The binder, an antibody Fv, covers a surface made mostly of loops, with a few strand residues alongside. Aromatic side chains mark one part of it, and a loop carrying a glutamate, a proline and an arginine marks another. This surface belongs to the S1 motif domain of polyribonucleotide nucleotidyltransferase from Aquifex aeolicus.

Target sequence: GAVYKGTITRVEPYGVFVELWPGKIGLLHVSKMAEPVRSATEKYKVGEEIIVKVLDLDELGRPRFTTIGIE

Starting design: VH: EVQLVESGGGLVQPGGSLRLSCAASGFTLRKSFMNWVRQAPGKGLEWVGEILGKKPSPTTHYAESVKGRFTISRDDSKNSLYLQMNSLKTEDTAVYYCARLELGPRTDEDPENYKDPWGQGTTVTVSS VL: DIVMTQTPLSLSVTPGQPASISCKSSQSLVEGYGIIYLNWVLQKPGQSPQRLIYELSKRLSGVPDRFSGSGSGTDFTLKISRVEAEDVGVYYCMQSREGYTFGQGTKLEIK

Modelled complex:
Amino acid sequence: GAVYKGTITRVEPYGVFVELWPGKIGLLHVSKMAEPVRSATEKYKVGEEIIVKVLDLDELGRPRFTTIGIE
Amino acid sequence: EVQLVESGGGLVQPGGSLRLSCAASGFTLRKSFMNWVRQAPGKGLEWVGEILGKKPSPTTHYAESVKGRFTISRDDSKNSLYLQMNSLKTEDTAVYYCARLELGPRTDEDPENYKDPWGQGTTVTVSS
Amino acid sequence: DIVMTQTPLSLSVTPGQPASISCKSSQSLVEGYGIIYLNWVLQKPGQSPQRLIYELSKRLSGVPDRFSGSGSGTDFTLKISRVEAEDVGVYYCMQSREGYTFGQGTKLEIK
């Protein structure tokens, strides 16, 4: 549930990877974006700062994010 | 309460045009995957198209069967969705639904009560 | 376009017995992160459609756990472990990978 400011380090059609601090990278999937898109490449680019909320962790302990309710 | 209400159906001749409307309440259309889905008499559901994203350049996608003939648009100030149908064919005869179909449940809605909203439908008949 | 093919198109089931519906897609529904964009939709008599299952196997809220979805990237199954009278209607598989495409529908009736 925590909210962080991070930096987009990688953009894929299915979502963006957001680094909160060195070594702490999680995924913002297109299905969890406040503004709907079919591909994340339509909205984001590497190097952008973004505010995200932590939803949970994936199988490898990496955070999964949302921007719904933030933007 | 989330609601979708379609209107504008009717009888039209082949080659004619018709504009359907869908009024939304309880949520913001601009922030949603909005869709038109149709159902011909005695047949299954057929997706017509979608609109998503911010003005001035929202993204639209259409089924091949209607591409070039149908246009989806949105009036954000009225929170309303439209389907402009041109060059109508008898095979376009159907009940037309508007629906919010997200990729997964919206996290800004109550997860215990989440459901996809659909309208009741409006009937379009294309006949000589 | 992704074509969805359902079998059977009609089922008649004694109450309390299981039911199984198959669906095949013409292309993989797996996206690059591993999510499978296969959904199941029910249209009950006289009602608007409602989604039951998203992302292959996840039930929407209020959907009984007797409904389960499973499959691979192109072959999918909806199972109802014990059919009840309220389950009658037409079931559609629906892909959400590229637009939305529905199968032909499977009409479920009680016998």

All structures and effects on binding described here are computed predictions, not laboratory measurements. Binder residues are marked HC (heavy chain) or LC (light chain) and are numbered sequentially along each chain. Unmarked residues belong to the target.

At the start, LC CDR1 lies against target Y14, L27 and H29. HC CDR1 and CDR2 cover the loop from E35 to R38, where HC E50 forms a salt bridge with R38, and HC CDR3 reaches S31 and I68. Each step edits the reference, the best design so far, and only improvements are carried forward.

## Step 1: HC K54Y and LC I35Y

HC K54 rests against target E35, and LC I35 against H29. Changing both to tyrosine is predicted to be harmless but no better, so the reference stands. HC Y54 adds contact with P36 and hydrogen bonds to A34 and E35, both involving backbone atoms. LC Y35 stays on H29, but LC E31 loses its packing there. Gains and losses may cancel.

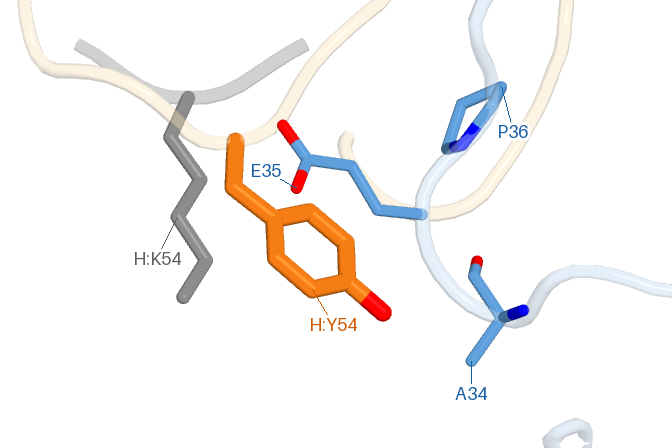
HC K54Y beside target A34, E35 and P36, with the old side chain gray, the new one orange and target residues blue. Each close-up shows one of several predicted models, with close polar atoms joined by dashes; the text counts only contacts that most of the models share.

## Step 2: HC L52M and HC T107I

HC L52 lies on target P36 and V37, while HC T107 grazes K32, T66 and I68. With methionine and isoleucine in their places, the design underperforms in silico. No reliable pose emerges, so contacts cannot show which edit is responsible.

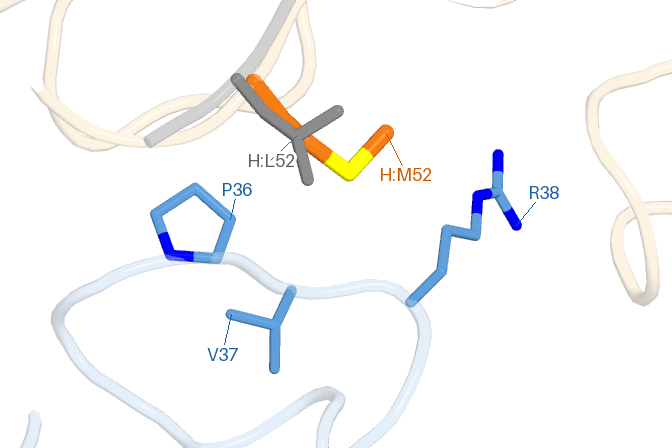
HC L52M beside target P36, V37 and R38.

## Step 3: LC Y33N and LC I35V

LC Y33 spans target Y14, L27 and H29, and LC I35 also meets H29. Shrinking them to asparagine and valine is predicted to weaken binding greatly. The binder can no longer be placed with confidence. Trimming two neighbours while putting a polar amide against this patch may be the cause, though neither edit is tested alone.

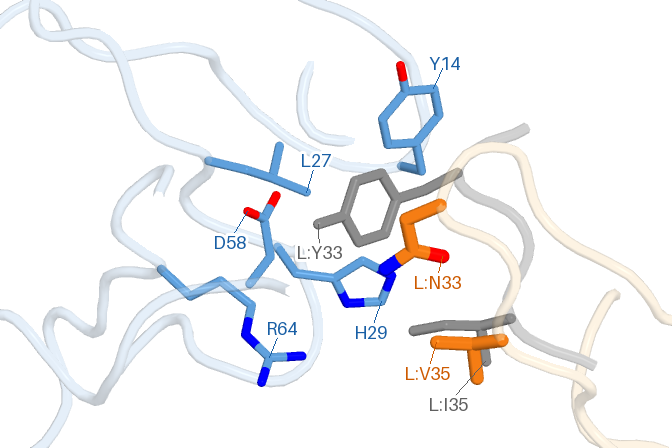
LC Y33N and LC I35V near target Y14, L27 and H29.

## Step 4: HC L52Y

Tyrosine replaces HC L52, the leucine over target P36 and V37. Predicted binding is essentially unchanged, and the edit is not kept. The ring retains both contacts, reaches R38 and hydrogen bonds to E42. There is evidently room for a larger residue, but extra contacts need not make a better design.

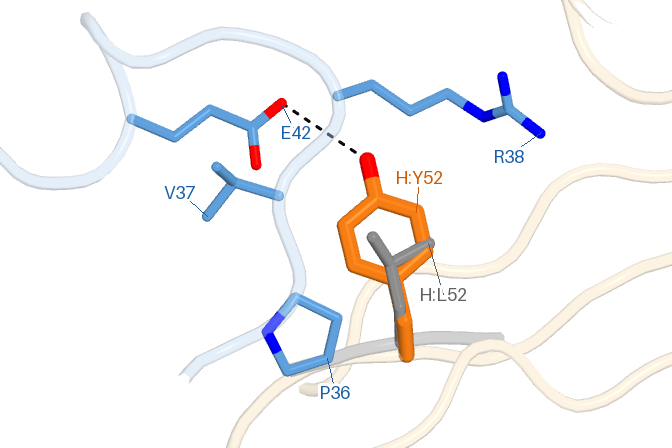
HC L52Y with target P36, V37, R38 and E42.

## Step 5: LC G99L

LC G99, in CDR3, hydrogen bonds to target R38 through its backbone. Leucine here is predicted to strengthen binding, and this design becomes the reference. LC L99 only brushes R38, and the backbone bonds to R38 from this position and LC S96 both disappear, while HC T107 settles against K32. These contacts do not readily explain the gain. Replacing a flexible glycine may steady the loop.

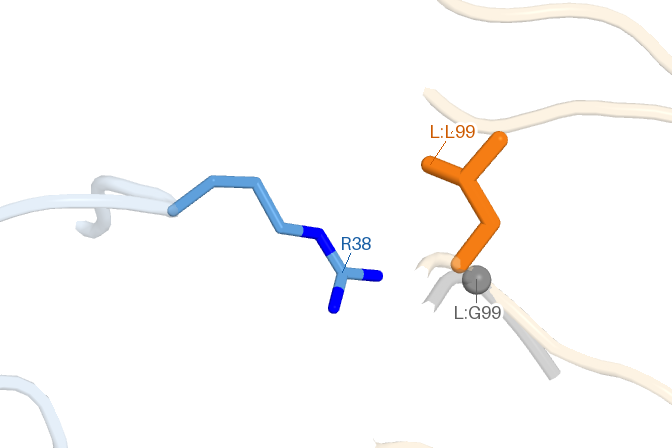
LC G99L next to target R38.

## Step 6: LC Y33L

The ring of LC Y33, which contacts target Y14, L27 and H29, gives way to leucine. The result is expected to be a weaker binder. Leucine keeps Y14 and L27 but loses H29. Its branched shape may suit this patch less well than a flat ring, although this does not establish that a ring is required.

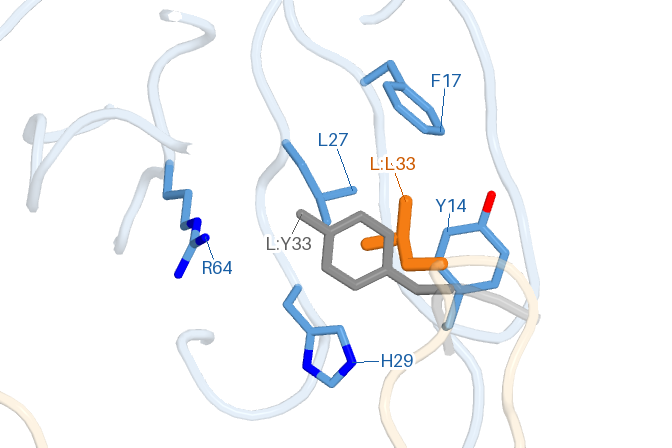
LC Y33L facing target Y14, L27 and H29.

## Step 7: LC E31D and LC I35V

LC E31 touches target Y14 and H29 and hydrogen bonds to the latter, which LC I35 also contacts. Shortening each by one carbon is predicted to be helpful, and both edits join the reference. LC D31 keeps Y14 and the hydrogen bond but no longer packs against H29, while LC V35 still does. Shorter side chains may fit around the histidine more comfortably. The credit belongs to the pair.

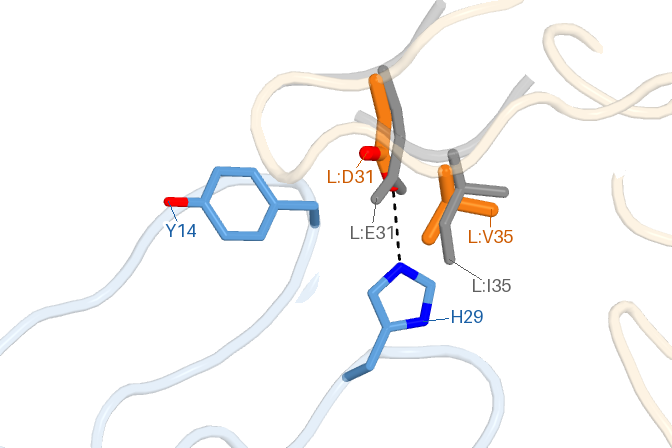
LC E31D and LC I35V with target Y14 and H29.

## Step 8: HC G53H and HC G104S

Two glycines acquire side chains: HC G53, which skims target E35 and P36, and HC G104, which skims S31. Together the edits are predicted to be harmful. HC H53 now lies against E35 and HC S104 hydrogen bonds to K32, so lost contact is an unlikely explanation. One loop or both may need a backbone shape that glycine adopts more easily.

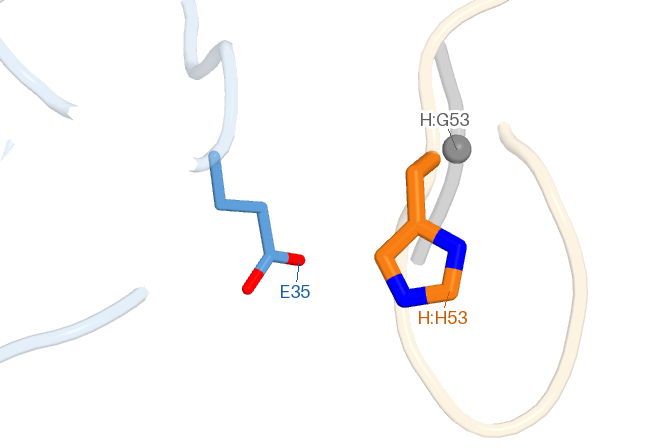
HC G53H beside target E35.

## Step 9: HC K31G

HC K31 makes only glancing contact with target A34, P36 and E71. Cut back to glycine, it gives a design that underperforms in silico. The touch on E71 is lost, and HC K54 gains a backbone hydrogen bond to E35. The cost could come from the missing charge or from a looser HC CDR1.

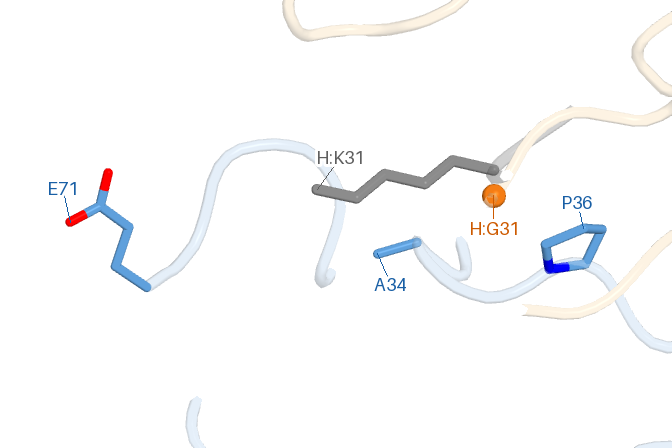
HC K31G near target A34, P36 and E71.

## Step 10: HC K31Y

The same lysine, at the fringe of target A34, P36 and E71, becomes tyrosine. This edit is predicted to be harmless, without displacing the reference. The contacts change just as they do with glycine, including the loss of E71. Charge therefore seems dispensable, and glycine's flexibility becomes the likelier explanation for step 9.

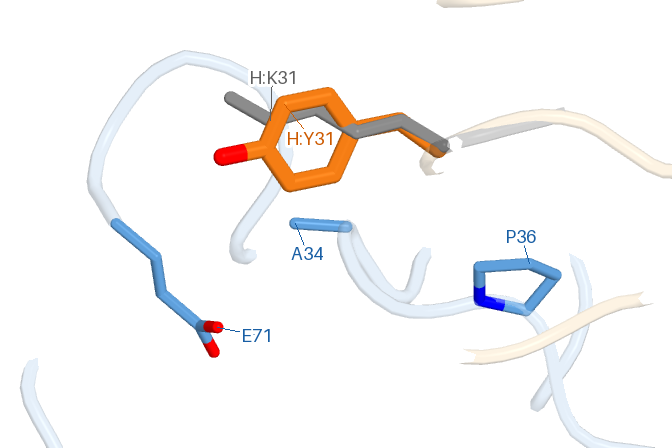
HC K31Y near target A34, P36 and E71.

## Step 11: HC S32G and LC V35I

HC S32, lightly touching target P36, becomes glycine, and LC V35, against H29, returns to isoleucine. The combination is predicted to weaken binding. Both positions keep their contacts, which leaves the loss unexplained. A looser HC CDR1 would agree with step 9, and a preference for valine with step 7.

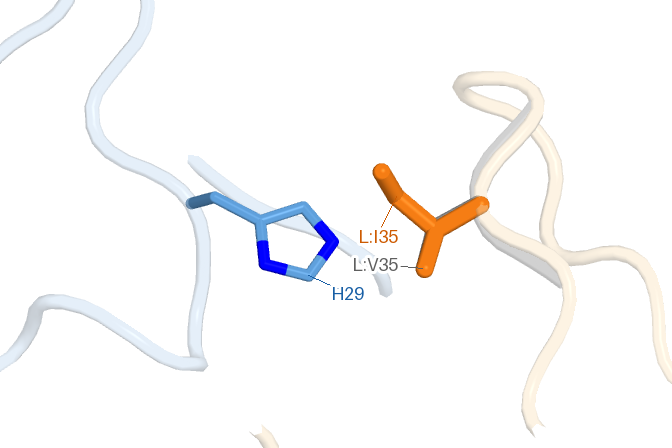
LC V35I beside target H29.

## Step 12: LC D31N and LC Y37W

LC D31 and LC Y37 each hydrogen bond to target H29, and the aspartate also touches Y14. With asparagine and tryptophan there, a much weaker binder is expected. The modelled pose is too uncertain to read. Asparagine removes a charge, and tryptophan trades a hydroxyl for bulk, so either could disrupt the bonds around H29.

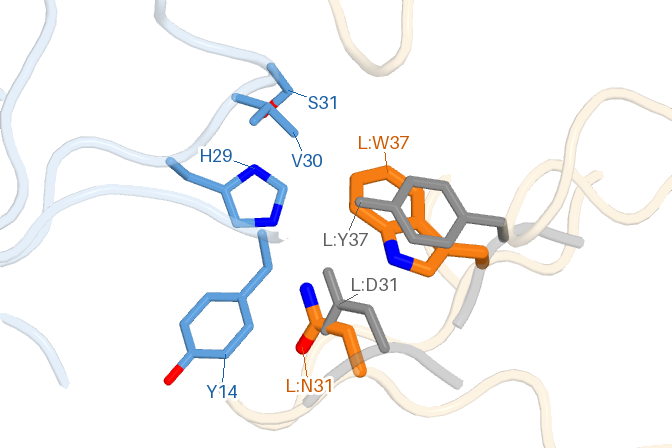
LC D31N and LC Y37W with target Y14, H29, V30 and S31.

## Step 13: HC L52A and LC R97L

Alanine replaces HC L52, which rests on target P36 in this reference, and leucine replaces LC R97, which has no consistent target contact. The pair underperforms in silico. HC A52 still meets P36, LC L97 grazes R38, and other HC residues gain contacts with V30, V37 and I68. The contacts offer no clear cause, though thinner cover over the proline or a disturbed LC CDR3 is plausible.

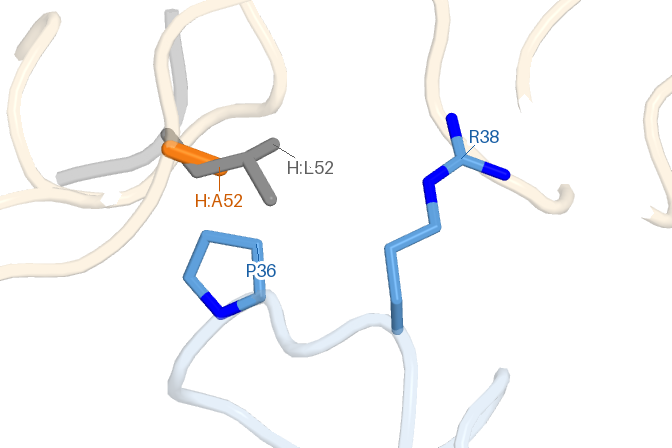
HC L52A with target P36 and R38.

## Step 14: HC L52I and LC Y100L

HC L52, on target P36, changes to isoleucine, while LC Y100, just within reach of R38, changes to leucine. The predicted effect is harmful. HC I52 contacts P36 and V37, and LC E98 gains a backbone hydrogen bond to R38, but LC L100 has no lasting contact. Losing the tyrosine near R38 may matter, though the altered branching of HC I52 could also contribute.

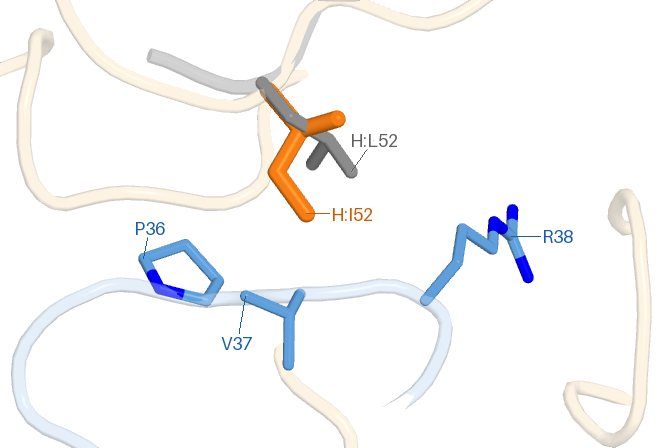
HC L52I beside target P36, V37 and R38.

## Step 15: HC K54D

HC K54 lies against target E35, and aspartate reverses its charge. In silico the design performs about as well as the reference, which stays. HC D54 still contacts E35. Together with step 1, this suggests that the apparent charge pair contributes little, perhaps because water screens it.

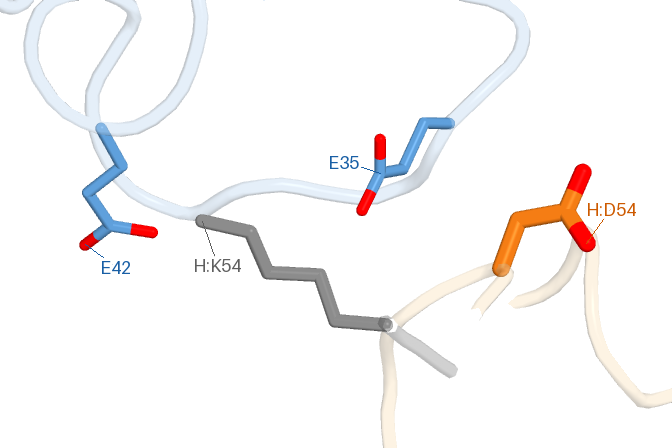
HC K54D with target E35 and E42.

## Step 16: LC G32E and LC Y33P

LC G32 brushes target Y14, and LC Y33 covers Y14, L27 and H29. Substituting glutamate and proline is predicted to weaken binding. LC E32 now rests on Y14 while LC D31 loses that contact, and LC P33 reaches only Y14 and L27. Removing a glycine and adding a proline beside it may distort the loop.

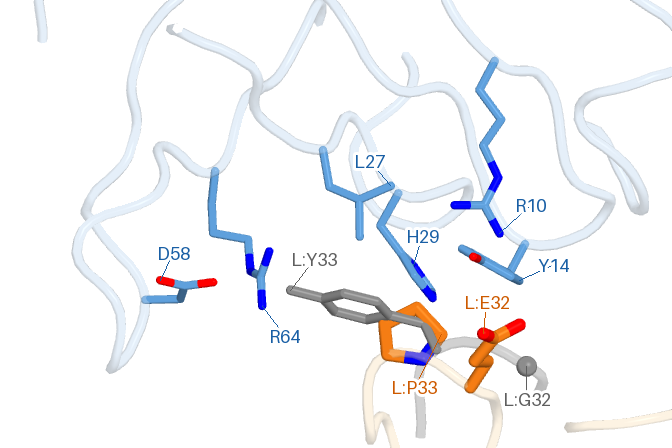
LC G32E and LC Y33P near target Y14, L27 and H29.

## Step 17: HC K31G and LC Y100M

Glycine replaces HC K31, at the edge of target A34, P36 and E71, and methionine replaces LC Y100, at the edge of R38. This design is expected to be a weaker binder. HC G31 loses E71, LC M100 still skims R38, and HC K54 and LC E98 gain backbone hydrogen bonds to E35 and R38, respectively. The glycine edit underperforms alone, so the methionine's effect remains unclear.

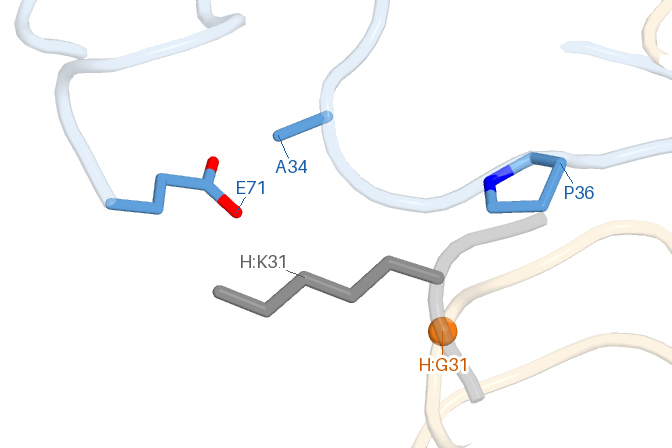
HC K31G alongside target A34, P36 and E71.

## Step 18: HC E102D and LC Y33A

HC E102, a CDR3 residue with no persistent target contact, becomes aspartate, and LC Y33, spread across Y14, L27 and H29, becomes alanine. The design outperforms the reference in silico and replaces it. HC D102 also lacks a steady contact, and LC A33 touches only Y14, so the contacts do not explain the gain. Alanine may let its loop settle where leucine cannot, or aspartate may reshape HC CDR3 enough to outweigh a loss. Neither edit is tested alone.

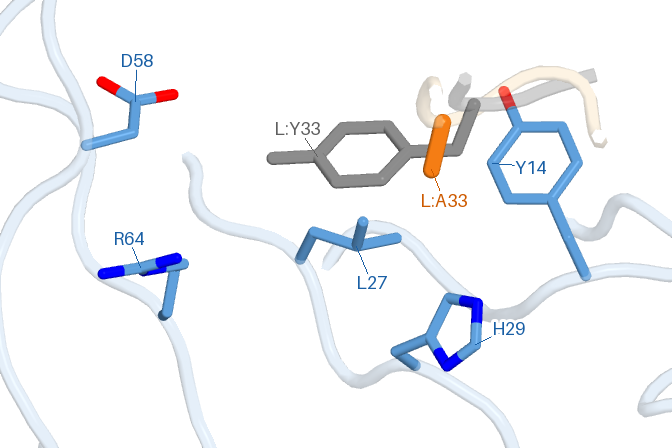
LC Y33A facing target Y14, L27 and H29.

## The resulting design

The design from step 18 is the best overall and is expected to be a far stronger binder than the start. It carries HC E102D, LC E31D, LC Y33A, LC I35V and LC G99L, and its interface is predicted with confidence.

Final design: VH: EVQLVESGGGLVQPGGSLRLSCAASGFTLRKSFMNWVRQAPGKGLEWVGEILGKKPSPTTHYAESVKGRFTISRDDSKNSLYLQMNSLKTEDTAVYYCARLDLGPRTDEDPENYKDPWGQGTTVTVSS VL: DIVMTQTPLSLSVTPGQPASISCKSSQSLVDGAGVIYLNWVLQKPGQSPQRLIYELSKRLSGVPDRFSGSGSGTDFTLKISRVEAEDVGVYYCMQSRELYTFGQGTKLEIK

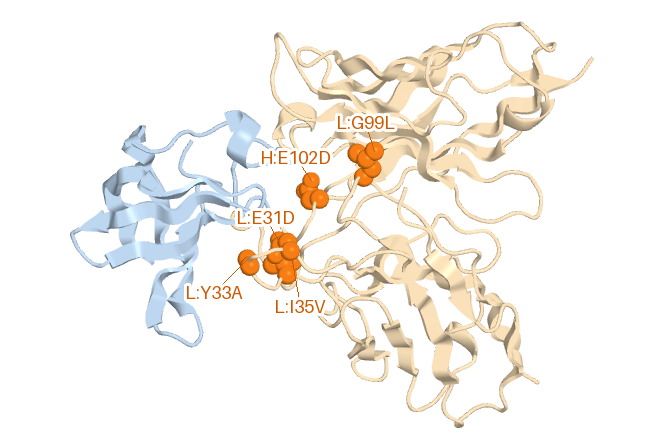
The whole final complex, with the target pale blue, the binder pale orange and side chains that differ from the start as orange spheres.

## What this target wants

The predictions favor compact side chains and preserved hydrogen bonds around target Y14 and H29. LC D31 and LC Y37 bond to the histidine, LC V35 packs beside it, and LC D31 and LC A33 touch Y14. The alanine is supported only in company with HC E102D, and the designs with leucine, asparagine or proline there all fare worse.

Along target P36 to R38, the favored design combines hydrophobic cover from HC F33 and HC L52 with polar partners for the arginine: the carboxylate of HC E50, the backbone of LC S96, and LC Y100. Leucine is preferred to glycine at LC position 99 despite making little contact. HC CDR3 completes the interface, with HC L103 on S31, HC T107 on L55 and hydrogen bonded to T66, and HC D108 on I68.

The predictions tolerate tyrosine at HC positions 31 and 52 and a charge reversal at HC position 54, without rewarding them. They argue against adding glycine to HC CDR1, replacing HC G53 and HC G104 together, and, especially, changing both hydrogen-bond partners of H29 at once. Extra contacts alone are a poor guide here, and the favored edits are ones that keep H29 and R38 supplied with polar partners.